# Reshaping a nanobody against a helix-turn-helix protein

The target is an HTH cro/C1-type domain-containing protein from Bdellovibrionota.

Target sequence: MKQDAKYDKKLKEFGMRVRSIREAKGWTLEQTEDYGWSNWQHLQKIESGKNVTLATIFKICEVFKIDPQTLFKD

Starting nanobody, numbered sequentially rather than by an antibody scheme: QVQLQESGGGLVQAGGSLRLSCAVSGSSLSSANFGWYRQAPGKQREFVASILIDGKINYRDSVKGRFTISRDNAKNTVYLQMNSLKPEDTAVYYCNALYRRSGSPYGGRLYWGQGTQVTVSS

Computed backbone of the complex, before any changes:
């Protein structure tokens, strides 16, 4: 069952926020692996709107050193 | 509380110049990375320029040599000097700031301004 389809707009908005945070750090996708991200291709998919687990949200916050609310509000 | 307010947008002829300002309240400039973004109608918001805490500056390739990001800590303001403007630079321009929060394991927050319209006529 593809729950992702009914939340597609929200997933894309989340992905765009992740991208903006990475850009605010001044990091390329590939450079994120120097700061603790494990697979830049996974991050690219997240930035494009791939659904994530809660554990992945926590990892994003740890790697990018941000408060979780930044991922959900402009 | 950190707030960002852009100003300096307007209508300008192609080849002209504008300077955008991003006035910051609630914190100093020295605690954040700053960026400028733009969004044209029907397009995704796109990166334009950034100035990091350590002074590193990045530009989108299409604006290199024409745009200059800078900051004035005394005025608590970040600037985007835009020269040699082209119709494709027409967009709403937003500034943002990513603040470091000392002692927090989750880091800082990303703040956005409300945007200022830049229109470049041919």
């Amino acid at each position: 069952m593809k729950q992702d389809a009914k939340y597609d707009k929200k997933l894309k908005e989340f992905g765009m926020r992740v991208r903006s945070i990475r850009e605010a750090k001044g990091w390329t996708l590939e450079q994120t692996e120097d700061y603790g991200w494990s697979n830049w291709q996974h991050l690219q998919k997240i930035e494009s709107g791939k659904n994530v687990t809660l554990a992945t949200i926590f990892k994003i916050c740890e790697v990018f050193k941000i408060d979780p609310q930044t991922l959900f509000k402009d | 509380q950190v707030q960002l307010q852009e100003s300096g947008g307007g209508l300008v002829q192609a080849g002209g110049s504008l300077r955008l300002s991003c006035a910051v309240s609630g914190s100093s400039l020295s605690s954040a990375n700053f960026g400028w973004y733009r969004q044209a109608p029907g397009k995704q918001r796109e990166f334009v320029a950034s100035i990091l805490i350590d002074g590193k500056i990045n530009y989108r390739d299409s604006v290199k040599g024409r745009f200059t990001i800078s900051r004035d800590n005394a005025k608590n303001t970040v600037y985007l000097q835009m020269n040699s403007l082209k119709p494709e630079d027409t967009a709403v321009y937003y500034c943002n700031a990513l603040y470091r929060r000392s002692g927090s394991p989750y880091g800082g927050r990303l703040y956005w301004g409300q945007g200022t319209q830049v229109t470049v006529s041919s």

All structures and binding effects here are computed predictions, not experimental measurements.

## Trial 1: Glycine 108 to valine, arginine 109 to histidine

Both substitutions lie in CDR3, the binder's third binding loop. In the starting design, our first baseline, Gly108 forms backbone hydrogen bonds with target Lys65 and Asp67. Binder Arg109 rests against target Asp67 and Gln69, forming a salt bridge with the aspartate.

Predicted binding is greatly weakened relative to the baseline, which stays. No reliable bound structure emerges. Histidine probably gives up the salt bridge, and branched valine may strain the backbone, but their effects cannot be separated.

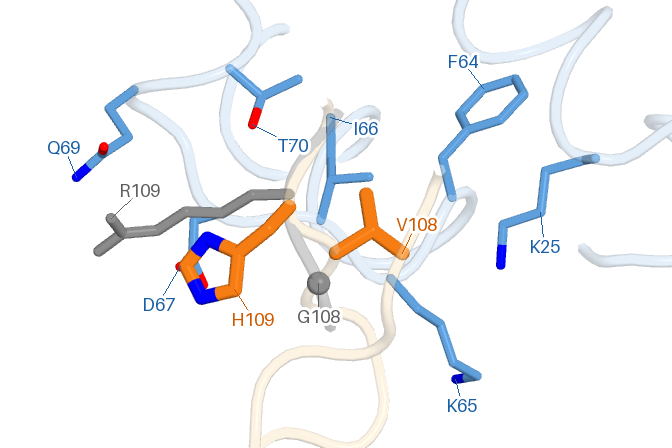
Glycine 108 to valine and arginine 109 to histidine, overlaid on the earlier pose, with old side chains gray, new ones orange, and target residues, including Lys65, Asp67 and Gln69, blue. Dashes in these pictures mark polar contacts in a single prediction; only those that persist from model to model count as bonds in the text.

## Trial 2: Leucine 52 to proline, arginine 109 to lysine

Binder Leu52, in CDR2, lies against target Lys25 and Gly26, where a helix gives way to a loop. Binder Arg109 pairs with target Asp67.

With proline and lysine in place, the binder is predicted to underperform the baseline, so neither is kept. Its position on the target is uncertain. Lysine preserves the charge but lacks arginine's forked hydrogen-bonding tip, while proline restricts the backbone; either could matter.

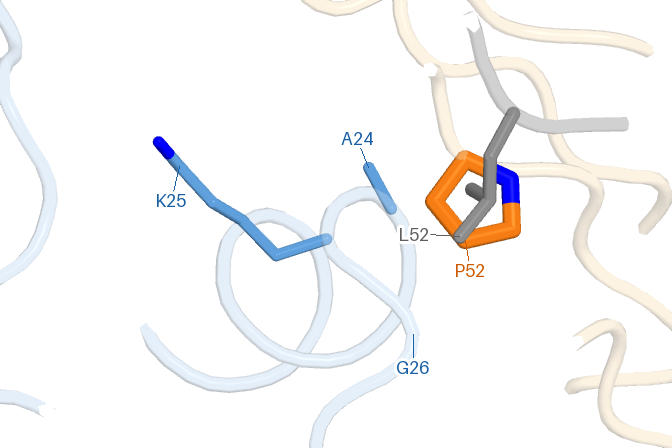
Leucine 52 to proline, beside target Ala24, Lys25 and Gly26.

## Trial 3: Leucine 98 to tryptophan

Leu98, early in the binder's CDR3, nestles against target Ala24 and Lys25 at the end of a helix.

In the tryptophan variant, the binder's modelled hold on the target is much weaker, and leucine stays. The new contacts cannot be assigned with confidence. The double ring may simply need more room than this site offers.

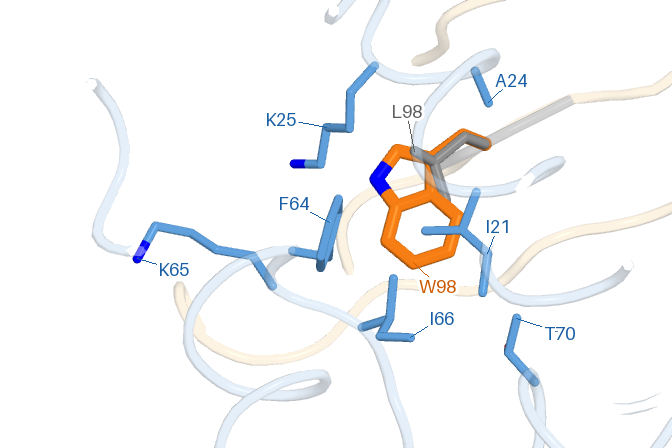
Leucine 98 to tryptophan, overlaid on the earlier pose near target Ile21, Ala24, Lys25 and Ile66.

## Trial 4: Glycine 108 to arginine

Binder Gly108 has no side chain and meets target Lys65 and Asp67 backbone to backbone.

The prediction for this substitution is far weaker binding than the baseline, so it is dropped. No dependable pose is found. One possibility is that a long, positive side chain is poorly accommodated near target Lys65.

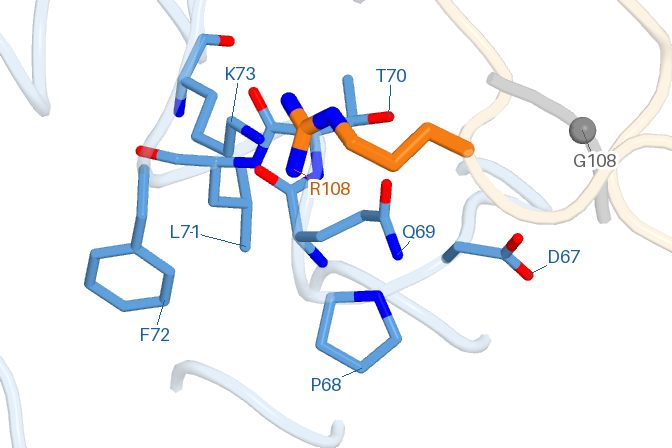
Glycine 108 to arginine, overlaid on the earlier pose with target residues Asp67 through Lys73.

## Trial 5: Glycine 108 to alanine

This substitution adds a methyl group to binder Gly108, the backbone partner of target Lys65 and Asp67.

With alanine in place, the binder is expected to match the baseline, which is retained. Ala108 preserves the backbone bonds and touches target Ile66, while binder Tyr106 gains contact with target Glu62. Glycine's flexibility thus seems dispensable, although a methyl group may bury too little surface to help.

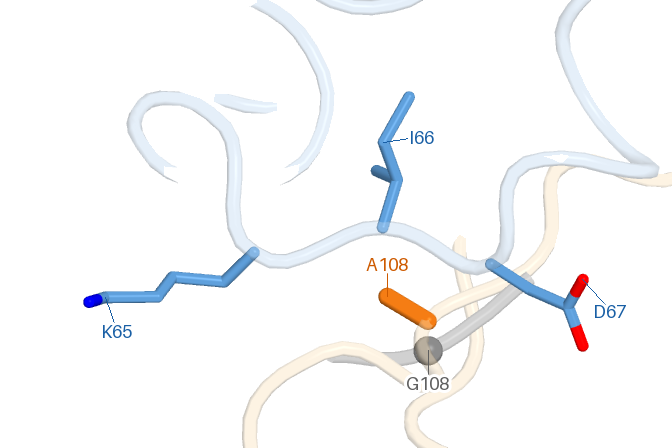
Glycine 108 to alanine, with target Lys65, Ile66 and Asp67.

## Trial 6: Leucine 98 to alanine, tyrosine 106 to tryptophan

Binder Leu98 touches target Ala24 and Lys25. Further along CDR3, Tyr106 leans on target Cys61 and Pro68 and forms backbone hydrogen bonds with target Ile66 and Asp67.

In this double variant, the binder's predicted hold is much weaker, and the baseline stands. The complex has no trustworthy arrangement. Alanine could leave a gap against the helix, or tryptophan could displace the loop.

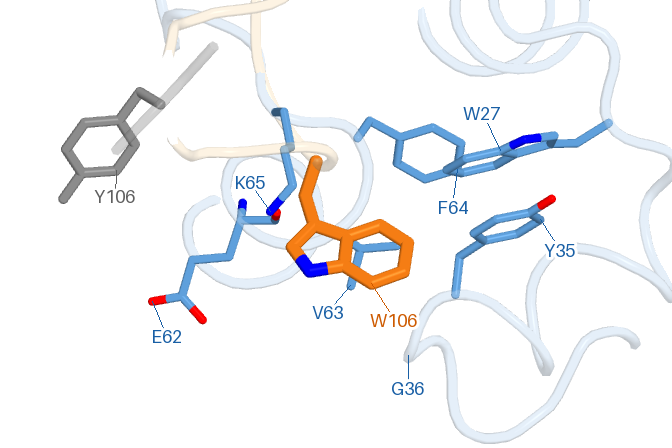
Tyrosine 106 to tryptophan, overlaid on the earlier pose near target Trp27, Tyr35, Glu62 and Lys65.

## Trial 7: Tyrosine 106 to leucine, arginine 109 to aspartate

Binder Tyr106 contacts target Cys61 and Pro68 and the backbone of Ile66 and Asp67. Binder Arg109 offsets that aspartate's negative charge.

Computed binding falls far below the baseline, and both substitutions are discarded. The binder cannot be placed reliably. Repulsion between its new aspartate and target Asp67 is plausible, though losing the aromatic ring may also contribute.

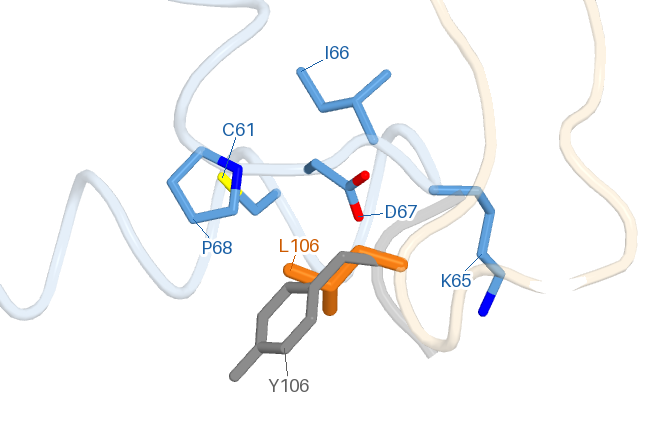
Tyrosine 106 to leucine, near target Cys61, Ile66, Asp67 and Pro68.

## Trial 8: Alanine 32 to methionine, glycine 108 to tyrosine

Binder Ala32, in CDR1, has no lasting contact with the target. Binder Gly108 bonds to the backbone of target Lys65 and Asp67.

With methionine and tyrosine in place, the binder is predicted to outbind the baseline, and both are carried forward.

Tyr108 keeps the backbone bonds and adds packing against target Lys65 and Ile66, while Met32 makes no steady contact. In the binder's framework, Tyr37 gains contact with target Ser20, and Arg45 forms a salt bridge with target Asp74. An uncharged ring suits isoleucine and the hydrocarbon stem of lysine, which may explain the gain, but an indirect contribution from methionine cannot be excluded.

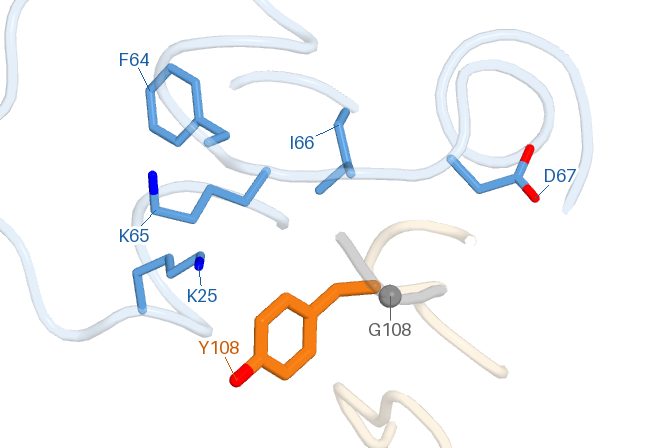
Glycine 108 to tyrosine, with target Lys25 and Phe64 through Asp67.

## Trial 9: Leucine 98 to phenylalanine

In the new baseline, binder Leu98 still rests on target Ala24 and Lys25.

In the phenylalanine variant, the binder's computed hold is weaker, so leucine remains. The ring keeps those contacts and also reaches target Ile21 and Ile66, and binder Tyr108 gains a backbone hydrogen bond to target Thr70. However, binder Leu110 loses its packing against target Ile21. The larger residue may crowd its neighbor, so added contacts need not mean a better fit.

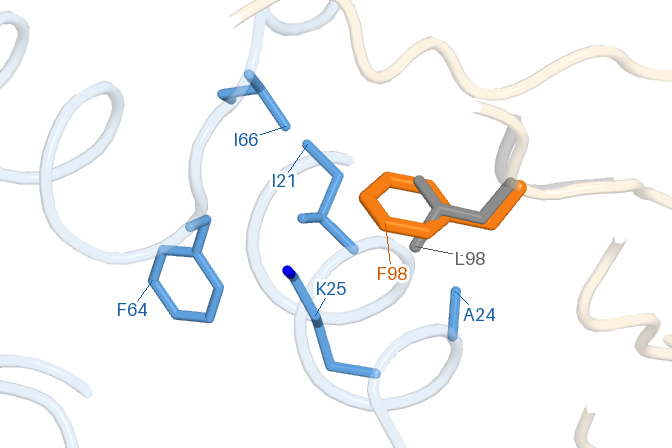
Leucine 98 to phenylalanine, among target Ile21, Ala24, Lys25, Phe64 and Ile66.

## Trial 10: Leucine 52 to glutamine, leucine 98 to tryptophan

Binder Leu52 now sits against target Gly26, and binder Leu98 against the adjacent Ala24 and Lys25.

The pair is predicted to weaken binding sharply, leaving the baseline as it is. No convincing complex results. Tryptophan was already unfavorable alone, so its bulk could be explanation enough, and glutamine's effect remains unknown.

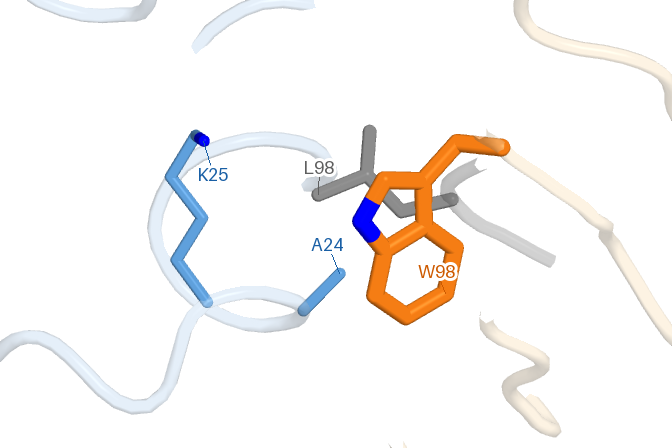
Leucine 98 to tryptophan, beside target Ala24 and Lys25.

## Trial 11: Phenylalanine 34 to leucine

Phe34 belongs to the binder's CDR1 and makes no consistent contact with the target.

With leucine in place, the binder is expected to bind more tightly, and this variant becomes the baseline. Leu34 does not engage the target either, so contacts do not explain the gain. This position usually points into the nanobody's core, where a smaller hydrophobic residue might adjust how the binding loops are supported.

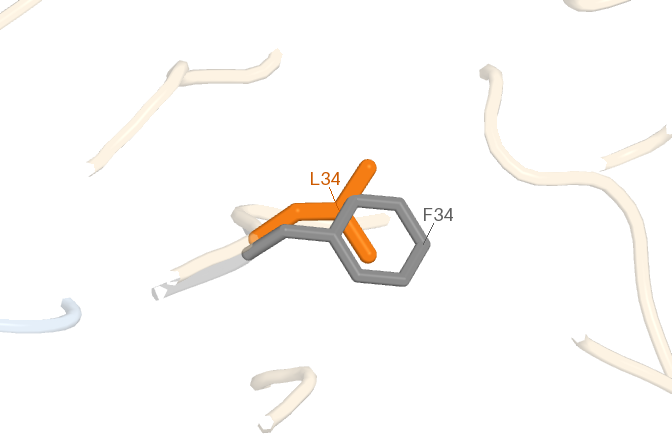
Phenylalanine 34 to leucine, with no target residue close enough to draw.

## Trial 12: Leucine 29 to isoleucine

Binder Leu29, also in CDR1, has no regular partner on the target.

In the isoleucine variant, the binder's predicted hold is essentially unchanged, and the baseline keeps leucine. Ile29 likewise makes no steady contact. Moving a branch while conserving size and hydrophobicity probably disturbs little here.

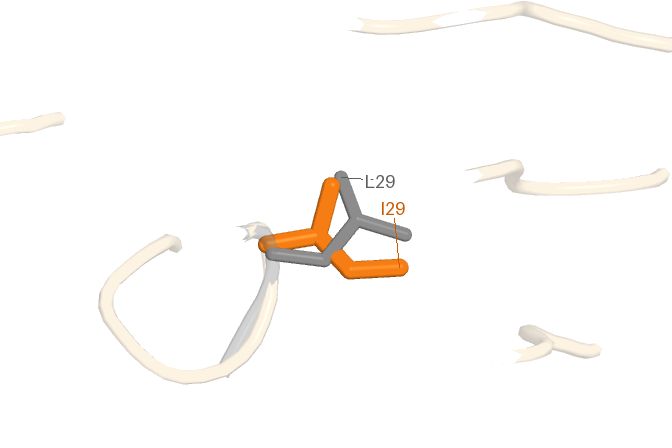
Leucine 29 to isoleucine, with no target residue in drawing range.

## Trial 13: Arginine 109 to glutamate

Binder Arg109 lies against target Asp67, and this substitution reverses the binder residue's charge.

Modelled binding is greatly weakened relative to the baseline, so arginine stays. Glu109 puts a negative charge close to target Asp67. Binder Tyr108 loses its backbone bond to that aspartate, binder Leu110 its backbone bond to target Thr70, and binder Arg45 its salt bridge to target Asp74. Local repulsion seems to loosen the wider interface.

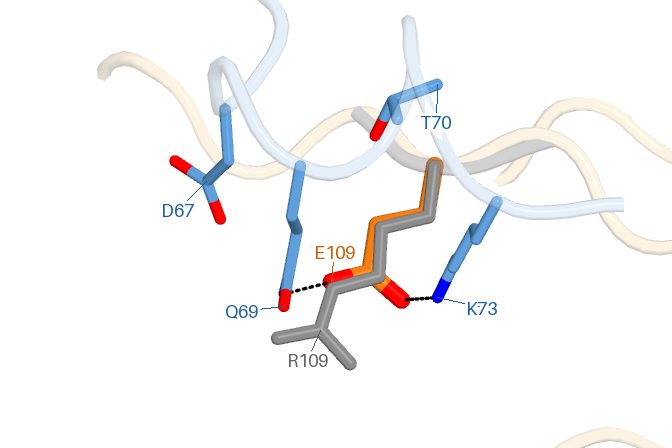
Arginine 109 to glutamate, with target Asp67, Gln69, Thr70 and Lys73.

## Trial 14: Isoleucine 53 to serine, glycine 103 to serine

Neither Ile53 in the binder's CDR2 nor Gly103 in its CDR3 touches the target consistently.

With both serines in place, the binder is predicted to roughly equal the baseline, and they are not adopted. Neither finds a steady target partner. Binder Tyr106 gains packing against target Cys61 and Glu62 and a backbone bond with target Asp67, apparently with little net benefit.

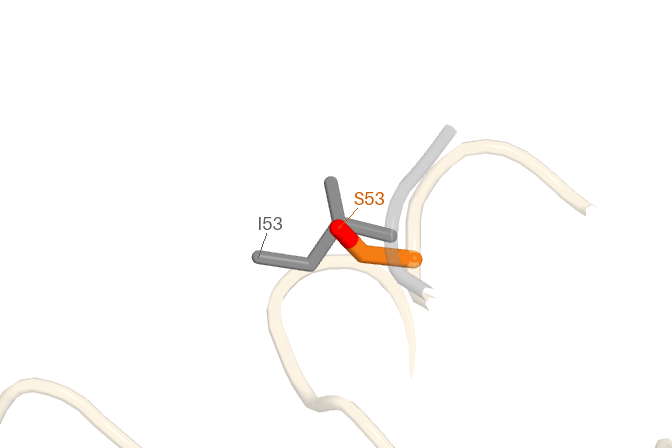
Isoleucine 53 to serine, with no target residue near enough to show.

## Trial 15: Isoleucine 53 to serine

Binder Ile53, which lacks a stable target contact, now changes alone.

In this variant, the binder's expected hold is about the same, and the baseline stays. Ser53 also leaves the target unengaged. Together with the previous trial, this suggests that binder positions 53 and 103 both tolerate a small polar residue.

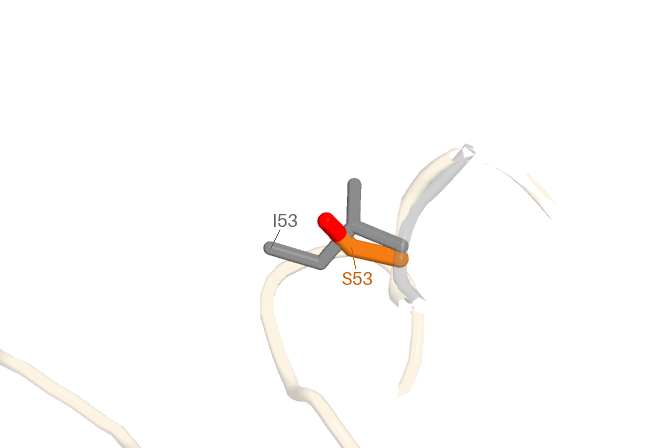
Isoleucine 53 to serine, with the target too distant to draw.

## Trial 16: Leucine 52 to histidine, arginine 109 to glutamine

Binder Leu52 covers target Gly26, while binder Arg109 contacts target Asp67.

Predicted binding drops far below the baseline, and the pair is set aside. His52 only grazes target Ala24 and Lys25. Gln109 hydrogen-bonds to target Asp67, and binder Gly107 and Tyr108 gain backbone bonds to target Asp67 and Thr70, respectively. Yet binder Arg45 loses its salt bridge to target Asp74, and binder Leu110 its bond to target Thr70. The new hydrogen bonds may not repay the lost charge and packing, though neither substitution can be blamed alone.

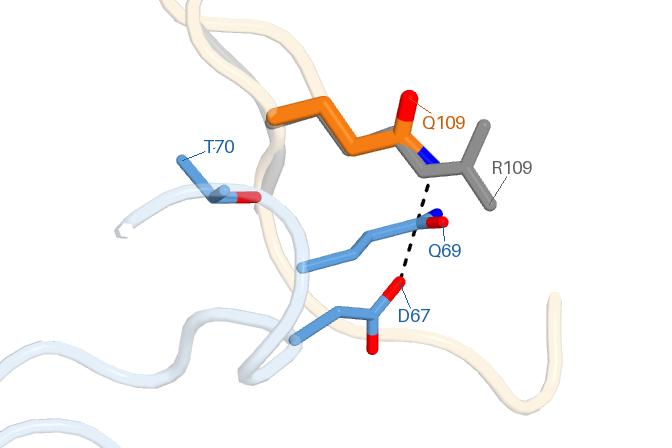
Arginine 109 to glutamine, beside target Asp67, Gln69 and Thr70.

## Trial 17: Leucine 52 to isoleucine

Binder Leu52 meets the target at Gly26, whose lack of a side chain lets neighbors approach the backbone closely.

With isoleucine in place, the binder is expected to underperform the baseline, so leucine is kept. Ile52 still touches target Gly26, so the contacts leave the loss unexplained. Branching nearer the backbone may give a less snug fit.

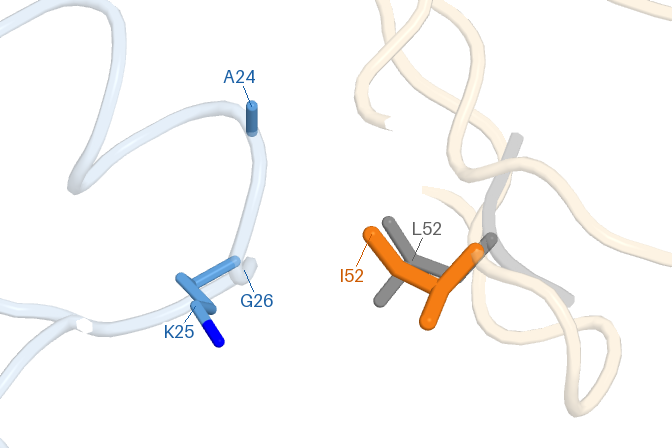
Leucine 52 to isoleucine, with target Ala24, Lys25 and Gly26.

## Trial 18: Glycine 107 to proline, tyrosine 108 to aspartate

Binder Gly107 only brushes target Lys65, Ile66 and Asp67. Along that same target stretch, binder Tyr108 packs against Lys65 and Ile66 and bonds to the backbone of Lys65 and Asp67.

In this variant, the binder's computed hold is much weaker, and the baseline stands. Pro107 presses against target Ile66 and Asp67. Asp108 forms a salt bridge with target Lys25 and keeps the backbone bond to Lys65, but the ring's packing and the bond to Asp67 disappear. Binder Arg109 also loses its packing against target Asp67, and binder Leu110 its bond to target Thr70. A stiffened loop, the missing ring, or both probably outweigh the new salt bridge.

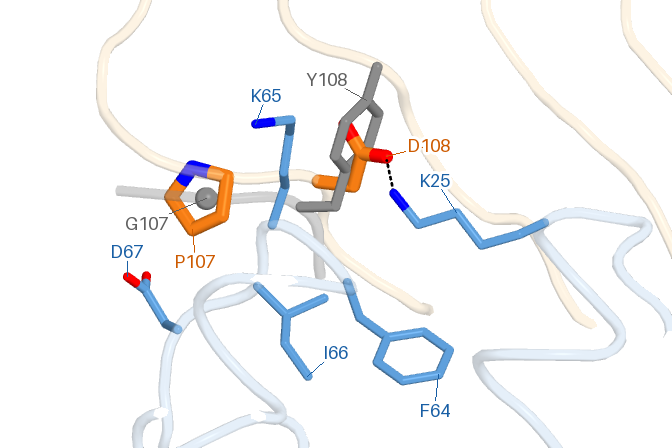
Glycine 107 to proline and tyrosine 108 to aspartate, with target Lys25 and Phe64 through Asp67.

## The resulting design

The best design comes from trial 11 and carries alanine 32 to methionine, phenylalanine 34 to leucine and glycine 108 to tyrosine. It is predicted to bind far better than the starting nanobody, with moderate confidence in the modelled interface.

Final sequence: QVQLQESGGGLVQAGGSLRLSCAVSGSSLSSMNLGWYRQAPGKQREFVASILIDGKINYRDSVKGRFTISRDNAKNTVYLQMNSLKPEDTAVYYCNALYRRSGSPYGYRLYWGQGTQVTVSS

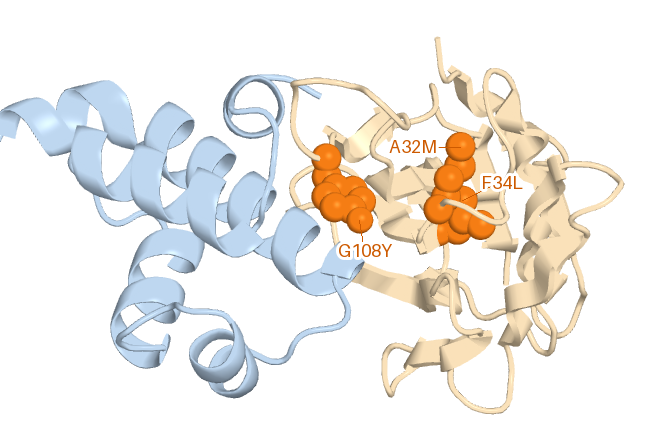
The whole final complex, with the target pale blue, the binder pale orange, and side chains that differ from the start as orange spheres.

## What this target wants from a binder

The predictions favor a CDR3 that pairs backbone to backbone with the target loop from Lys65 to Asp67. Binder Tyr108 does this while laying an uncharged ring against target Lys65 and Ile66, although its benefit is seen only alongside Met32. Binder position 109 favors positively charged arginine beside target Asp67, and binder Leu110 links the loop to a helix face by packing against target Ser20 and Ile21 and bonding to Thr70.

Around target Ala24 to Gly26, the predictions favor medium-sized hydrophobic side chains, specifically leucine at binder positions 52 and 98. Several unvaried binder residues complete the interface: Asn33 bonds to the backbone of target Ala24, Tyr37 and Phe47 meet target Glu23, Gln44 touches target Met16, and Arg45 and Trp112 engage target Asp74. Away from the contact surface, leucine is favored over phenylalanine at binder position 34.

On the binder, the predictions argue against aromatic bulk at 98, isoleucine at 52, arginine at 108 and negative charge at 109. They favor adding packing in ways that leave the existing backbone bonds and neighboring contacts intact.